A proline on a loop, set between a glycine and a second proline, is the most distinctive residue of this site. It belongs to an antibiotic biosynthesis monooxygenase from Micrococcales, the target of a 63-residue minibinder with three helices. Every structure and effect described here is computed, and none is measured.

The target sequence is: MSVTAIATLTFKPECLEEAQEAVGRTLKFTRTFDGCLGVDVLIDRVDETRWLLVESWESAEHNAAYLSYRSSQGVKSELAPFLAGPPSVAKYDLSHV

The starting binder is: QESYEARFRRAARKVFEWLQRNGGADDDELYRYAKRVVREELRGDDFDETPDIARLLFLLFYP

Predicted structure:
């Protein structure tokens, strides 16, 4: 069963150009990982510092494998210097309603 | 009484801000600090903090 992960990111306004570049590099990797069905980047129409990353995964297991891989690499996010605070992430099942 | 969600958000901000100040910290230093923050903010004495530490670290490196 597919899973959608929605990350809410708030960037420092002075870092938006650098953040766009860093998100682009990061998502090139994410989009090629086994089980990733795609990632949509949504930018709030009122506050351009607030972004949503809407990630679609084939299953909860594929999403978990991706997160385990990221963790095992010991690599700090290159987005962290540009964030105004910690991300938040929520996970959803896809409904066909 | 403060909810788990509020305590988790405070823990996440605390570790996030620490990492901003300590950009040269290695993974062991980060893990030790995150463990301390999780123990302080999220659980009692008999609590297994490992799932909360993992959840917090995934958040900081996400995506």
């Amino acid at each position: 069963m597919s899973v959608t992960a929605i990350a809410t990111l708030t960037f420092k306004p002075e870092c938006l150009e650098e953040a766009q570049e860093a998100v682009g590099r990061t998502l090139k990797f994410t989009r090629t990982f086994d089980g990733c069905l795609g990632v949509d980047v949504l930018i709030d129409r009122v506050d351009e510092t607030r972004w949503l990353l809407v990630e679609s995964w084939e299953s909860a297991e594929h999403n978990a494998a991706y997160l385990s891989y990221r963790s095992s690499q010991g690599v700090k996010s290159e987005l962290a210097p540009f964030l105004a605070g910690p991300p938040s992430v929520a996970k959803y099942d896809l409904s066909h309603v | 009484q403060e909810s788990y969600e509020a305590r988790f958000r405070r823990a996440a901000r605390k570790v996030f801000e620490w990492l901003q100040r300590n950009g040269g910290a290695d993974d062991d230093e980060l893990y030790r600090y995150a463990k301390r923050v999780v123990r302080e903010e999220l659980r009692g004495d008999d609590f297994d903090e490992t799932p909360d530490i993992a959840r917090l670290l995934f958040l900081l490196f996400y995506p």

The binder's first helix lies along the target loop carrying that proline, Pro86, while its last two residues reach toward the target's strands. Each variant is made from the best design so far, the baseline, and compared with it.

## Gly23Trp and Leu59Asn

Binder Gly23, in the loop after the first helix, has no steady hold on the target, while Leu59 in the third helix rests against target Pro87, Ser88 and Val89. With Gly23Trp and Leu59Asn, predicted binding drops, and the starting design remains the baseline. The variant cannot be placed with confidence. Losing a hydrophobic contact could be responsible, as could putting a bulky residue in a flexible loop.

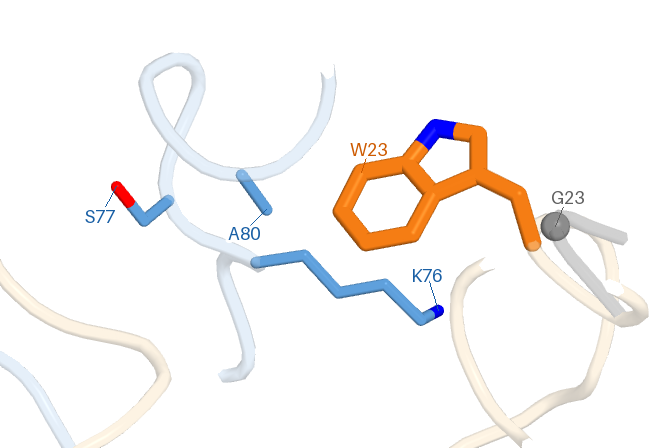
Gly23Trp, laid onto the earlier pose near target Lys76, Ser77 and Ala80, with the old residue gray, the new one orange and the target's residues blue. These views use one predicted model apiece and draw its polar contacts as dashes; the discussion ignores those that don't recur across predictions.

## Phe16Ile and Phe61Glu

Binder Phe16, in the first helix, covers target Leu83 through Pro86. Binder Phe61, ending the third helix, lies against target Val75, Lys76 and Ser77, with its backbone hydrogen-bonded to Arg70. The computed verdict on Phe16Ile with Phe61Glu is destabilizing for binding, and neither is kept. No reliable pose emerges, though giving up two aromatic rings plausibly costs buried surface.

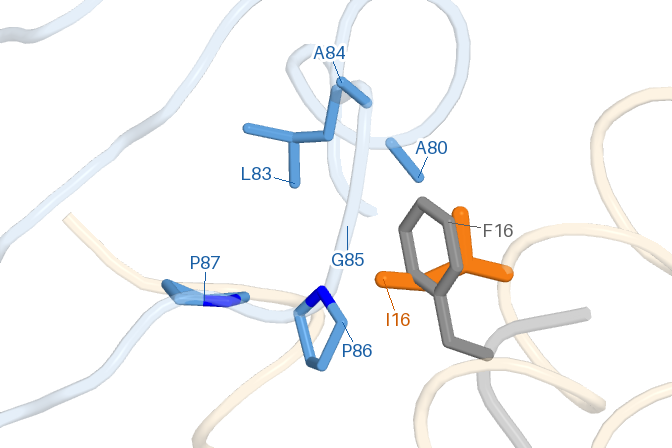
Phe16Ile beside target Ala80 and Leu83 through Pro87.

## Phe16Val and Tyr62Lys

Phe16Val shrinks the binder side chain on the Pro86 loop. Tyr62Lys replaces a residue in the binder's tail that touches target Ala7, Glu55 and Val89 and hydrogen-bonds to Glu55. The model suggests that the pair leaves affinity lower than before, so the baseline stands. The binder's position becomes uncertain. Lysine might in principle pair with the glutamate, but neither replacement offers the broad face of a ring.

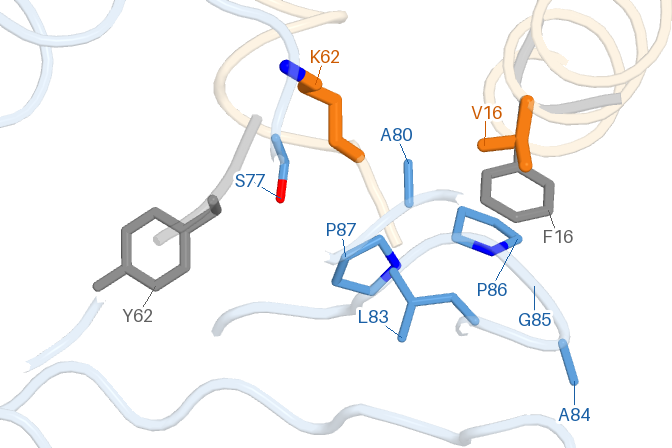
Tyr62Lys and Phe16Val, laid onto the earlier pose, with target Ser77, Ala80 and Leu83 through Pro87.

## Asp27Ala

Binder Asp27, in the second helix, sits against target Gly74. Asp27Ala is evaluated alone, and the predicted call is neutral, so it is not adopted. Alanine makes no lasting contact, which suggests that the aspartate's contribution is small.

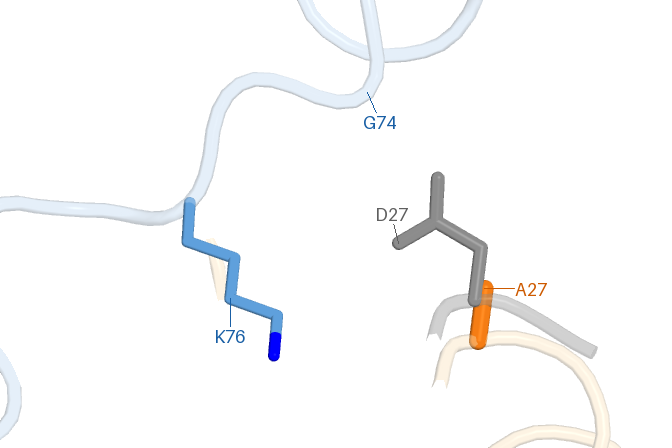
Asp27Ala near target Gly74 and Lys76.

## Arg13Trp

Binder Arg13, in the first helix, leans on target Pro86. The complex bearing Arg13Trp is predicted to be far tighter, and this variant becomes the baseline. Tryptophan covers target Gly85 as well as Pro86, probably because a flat indole suits the exposed backbone of a glycine and the ring of a proline. Binder Arg9 also gains hydrogen bonds to target Ser88 and the backbone of Pro86 and Pro87, while binder Gln20 loses its bond to the backbone of target Ala80.

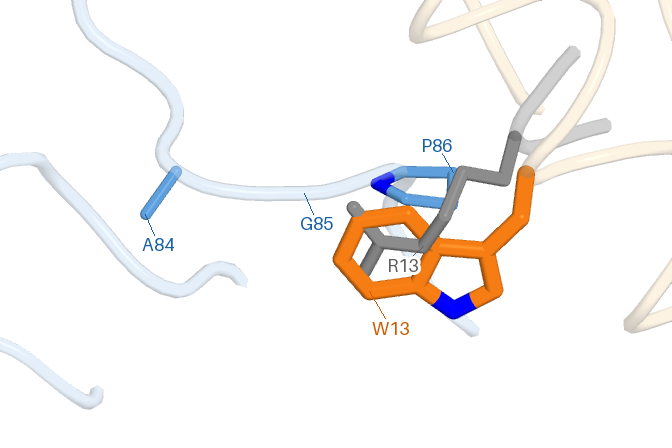
Arg13Trp beside target Ala84, Gly85 and Pro86.

## Asp27Leu and Phe58Asn

Binder Asp27 now only brushes target Gly74 and Val75, and Phe58 in the third helix lies on target Leu67 and Ser71. In the model, the variant with Asp27Leu and Phe58Asn binds more tightly than the baseline, and both edits are carried forward. Leu27 settles against Gly74, while Asn58 scarcely reaches the old ring's partners. Elsewhere, binder Gln20 regains its bond to target Ala80, and the backbone of binder Pro63 gains one to target Tyr66. The benefit may come from this resettling, but it cannot be assigned to either edit.

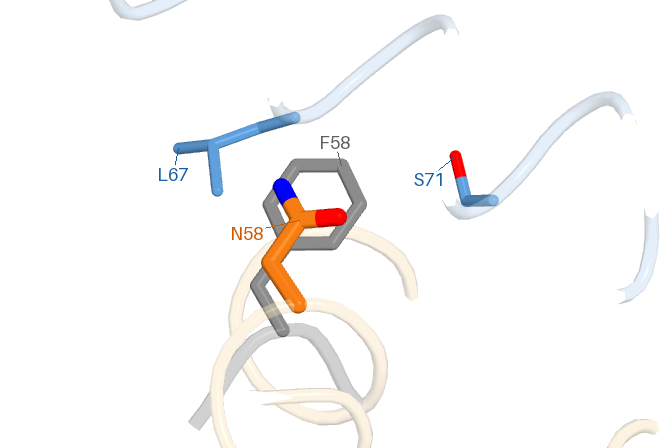
Phe58Asn beside target Leu67 and Ser71.

## Arg9Glu and Trp13Glu

Arg9Glu and Trp13Glu replace the binder arginine bonded to target Pro86 through Ser88 and the tryptophan over Gly85 and Pro86. Predicted binding drops steeply, and both are discarded. Glu9 has no stable contact, and Glu13 touches only Pro86. Losing the indole likely matters, and these carboxylates cannot donate hydrogen bonds to the loop's carbonyls.

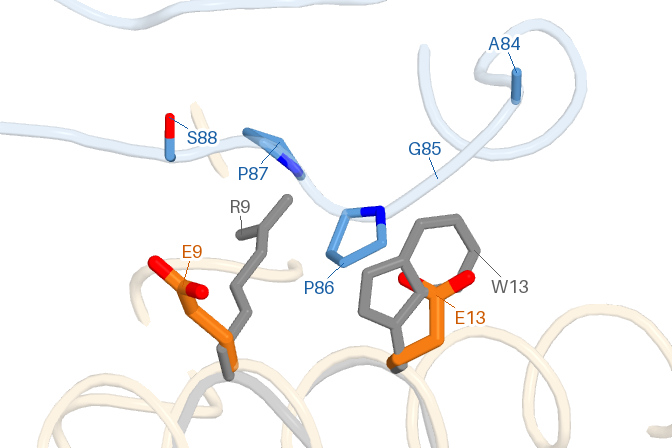
Trp13Glu and Arg9Glu along target Ala84 through Ser88.

## Phe16Glu

Phe16Glu puts a charge where the binder's ring spans target Leu83 through Pro86. The computed verdict is strongly destabilizing for binding, and the baseline is unchanged. The variant has no dependable pose. Because this edit comes alone, it points directly at position 16, where a largely nonpolar patch would presumably do little to repay a carboxylate for the water it sheds.

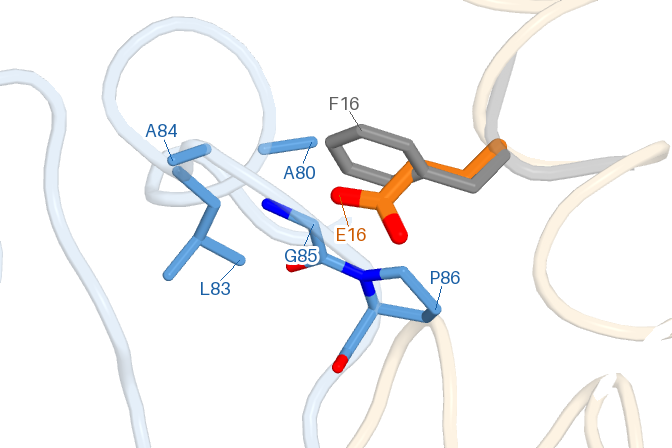
Phe16Glu, laid onto the earlier pose, with target Ala80 and Leu83 through Pro86.

## Phe61Gln and Pro63Asn

Binder Phe61 now touches target Ser71, Val75 and Lys76. The binder's last residue, Pro63, nestles among target Thr26, Leu27, Leu53 and Leu79, with its backbone bonded to Tyr66 and Arg70. The model suggests that Phe61Gln with Pro63Asn leaves affinity far lower, and neither is retained. The pose shifts: Gln61 keeps the backbone bond to Arg70 but meets target Leu67, and Asn63 leaves the pocket to hydrogen-bond along target Lys76 through Ala80. The new polar contacts apparently do not make up for the lost packing.

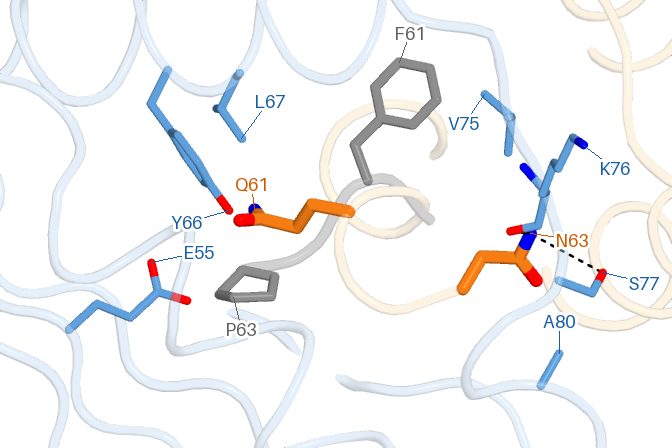
Pro63Asn and Phe61Gln, with the old binder laid onto the new pose, near target Tyr66, Leu67 and Val75 through Ser77.

## Gln20Val and Phe61Asn

Binder Gln20, in the first helix, hydrogen-bonds to target Lys12 and the Ala80 backbone, while the Phe61 ring meets target Ser71, Val75 and Lys76. For Gln20Val with Phe61Asn, the predicted call is neutral, and the baseline stays. Val20 rests on Ala80. Asn61 keeps the backbone bond to Arg70, touches Val75 and adds bonds to the target backbone at Arg70, Gly74 and Lys76. These may substitute for the ring's packing, although the two edits could also offset each other.

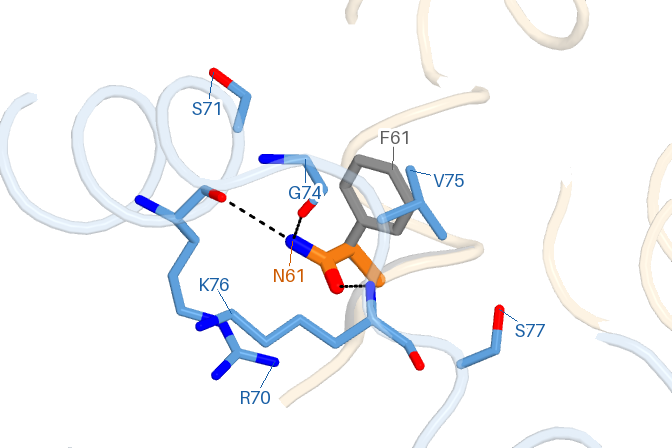
Phe61Asn among target Arg70, Ser71 and Gly74 through Ser77.

## Phe16His and Tyr62Ala

Phe16His makes the binder's ring on the Pro86 loop smaller and more polar, and Tyr62Ala removes the one reaching target Ala7, Glu55 and Val89. The resulting complex is predicted to be far looser than the baseline's, so the edits are dropped. There is no trustworthy pose to inspect, but weakening two separate aromatic contacts is a reasonable explanation.

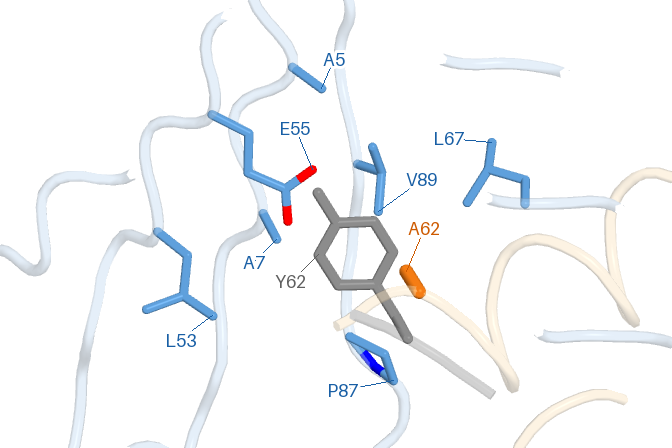
Tyr62Ala with target Ala5, Ala7, Leu53, Glu55, Leu67, Pro87 and Val89.

## Ala12Lys and Phe61Leu

Binder Ala12, in the first helix, sits against target Pro86, and Phe61 has its contacts with target Arg70, Ser71, Val75 and Lys76. As modelled, the variant with Ala12Lys and Phe61Leu binds much less tightly and is set aside. Lys12 bonds to target Ser88 and the Pro87 backbone, while binder Arg9 loses its bonds to that loop's backbone. Leu61 only grazes the target and lacks the Arg70 bond. The lysine may merely displace its neighbor while the leucine gives up useful contact.

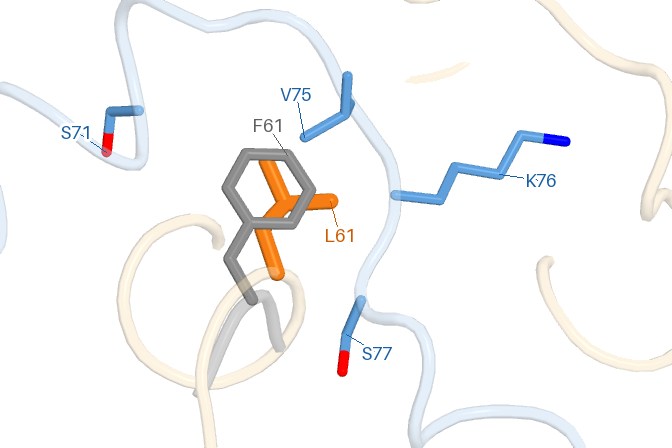
Phe61Leu beside target Ser71, Val75, Lys76 and Ser77.

## Ala25Tyr and Leu59Phe

Binder Ala25, in the first loop, bonds through its backbone to target Lys76, and Leu59 lies on target Pro87 through Val89. With Ala25Tyr and Leu59Phe, predicted binding drops, and the baseline holds. Tyr25 makes no steady contact, Phe59 reaches the same residues as leucine, and binder Arg9 loses hold of target Pro86. The added bulk seems to disturb existing contacts without finding new partners of its own.

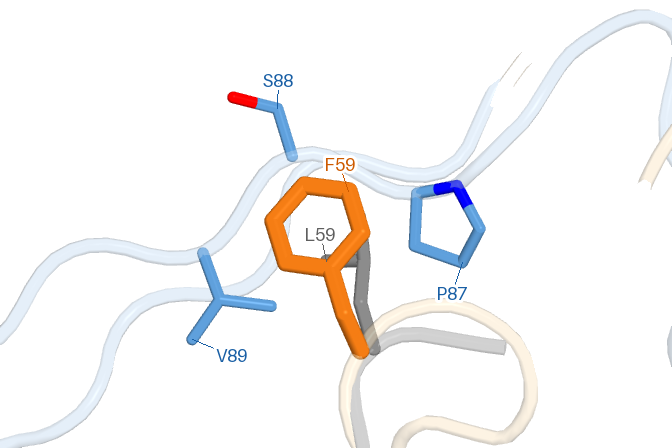
Leu59Phe against target Pro87, Ser88 and Val89.

## Phe16Gln and Asp26Ile

Phe16Gln swaps the binder's ring over target Leu83 through Pro86 for an amide, and Asp26Ile changes a binder loop residue that just skims target Lys76. The computed verdict is strongly destabilizing for binding, and neither edit survives. The complex has no well-defined arrangement. Ile26 may contribute, but the resemblance to Phe16Glu suggests that even an uncharged polar group suits this patch poorly.

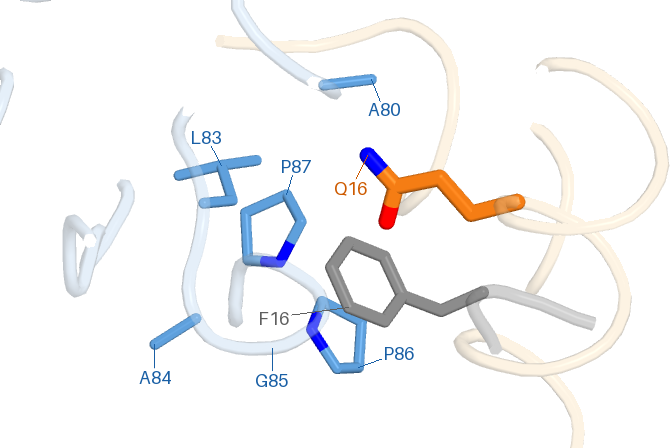
Phe16Gln beside target Ala80 and Leu83 through Pro87.

## Arg9Glu and Lys14Arg

In the binder's first helix, Arg9 bonds to target Pro86 through Ser88, whereas Lys14 has no regular partner on the target. The model suggests that Arg9Glu with Lys14Arg leaves affinity lower, so the pair is rejected. Neither new residue engages the target consistently. The glutamate is the likelier cause, through its charge or the lost bonds. The penalty is milder than when Trp13Glu accompanies it, consistent with the tryptophan's value.

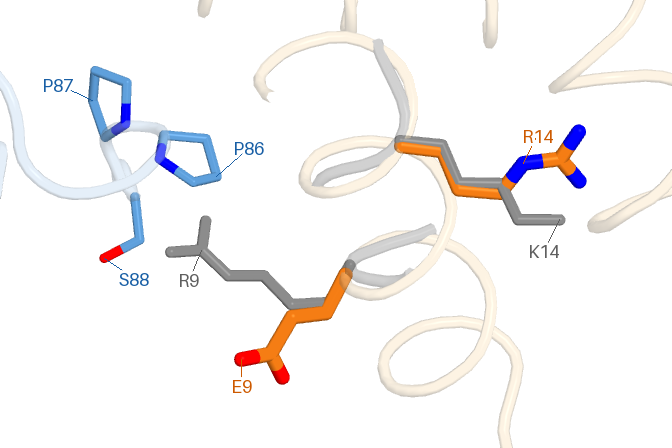
Arg9Glu and Lys14Arg with target Pro86, Pro87 and Ser88.

## Arg9Thr and Leu60Met

Arg9Thr shortens the same hydrogen-bonding binder residue, and Leu60Met changes one in the third helix that lightly touches target Ser77 and Pro86. The predicted call on binding is favorable, and this variant becomes the baseline. Thr9 has no steady contact and Met60 remains marginal, though binder Trp13 now also reaches target Ala84. The contacts do not clearly explain the gain. They do suggest that the arginine's bonds are dispensable here, so the trouble with glutamate may be its charge.

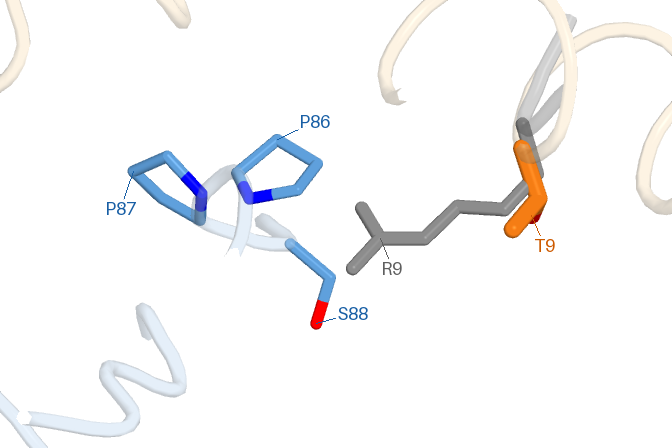
Arg9Thr near target Pro86, Pro87 and Ser88.

## Pro63Val

Binder Pro63 occupies the pocket formed by target Thr26, Leu27, Leu53 and Leu79. The Pro63Val variant is predicted to bind far less tightly than the baseline, so proline stays. Valine keeps the backbone bonds to target Tyr66 and Arg70 and most of the packing, but misses Leu27, and binder Tyr62 loses its backbone bond to target Ser77. These changes look modest for so large an effect; proline's ring may both fit the pocket and hold the tail in shape.

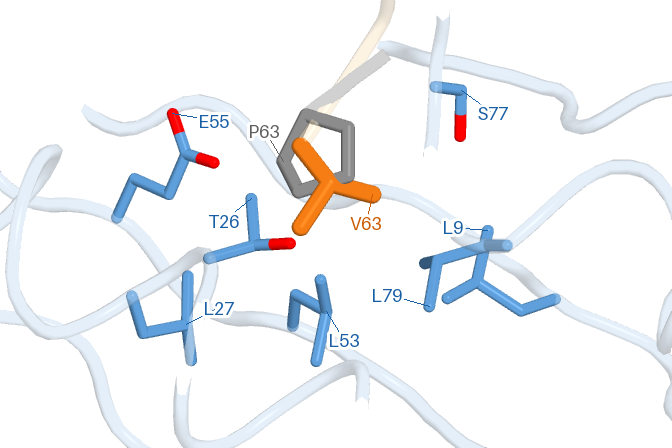
Pro63Val among target Thr26, Leu27, Leu53, Ser77 and Leu79.

## The resulting design

The best design carries Arg9Thr, Arg13Trp, Asp27Leu, Phe58Asn and Leu60Met. It is predicted to bind far better than the start, with a confidently modelled interface.

Its sequence is: QESYEARFTRAAWKVFEWLQRNGGADLDELYRYAKRVVREELRGDDFDETPDIARLLNLMFYP

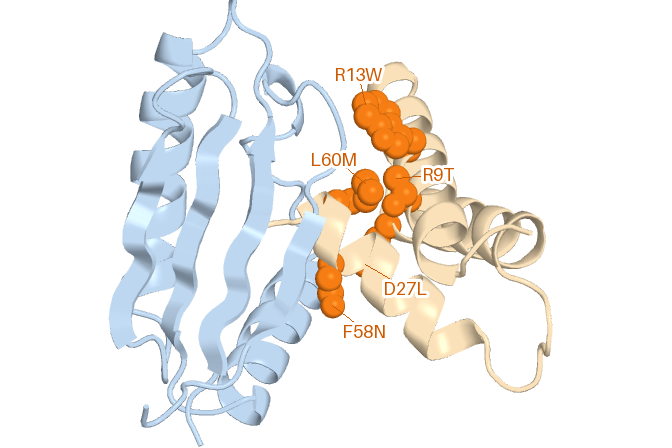
The whole final complex, with the target pale blue, the binder pale orange and the side chains that differ from the start as orange spheres.

The predictions favor a binder that lays aromatic rings on the target loop from Leu83 to Pro86. Tryptophan at binder position 13 gives the one large gain, and every variant lacking Phe16 loses a reliable pose. At the tail they favor Pro63 in the leucine-lined pocket, where even valine falls well short. Binder Tyr62, bonded to target Glu55, and Leu59, against target Pro87 and Val89, also look worth keeping, although both are changed only alongside other edits.

There appears to be more freedom at binder positions 20, 27 and 58. Position 61 seems to need a side chain that engages the target loop around Val75 and Lys76, by packing as phenylalanine or hydrogen bonding as asparagine. The predictions argue against glutamate at binder positions 9, 13 and 16, and against trading the nonpolar fit at 16 or 63 for polar groups.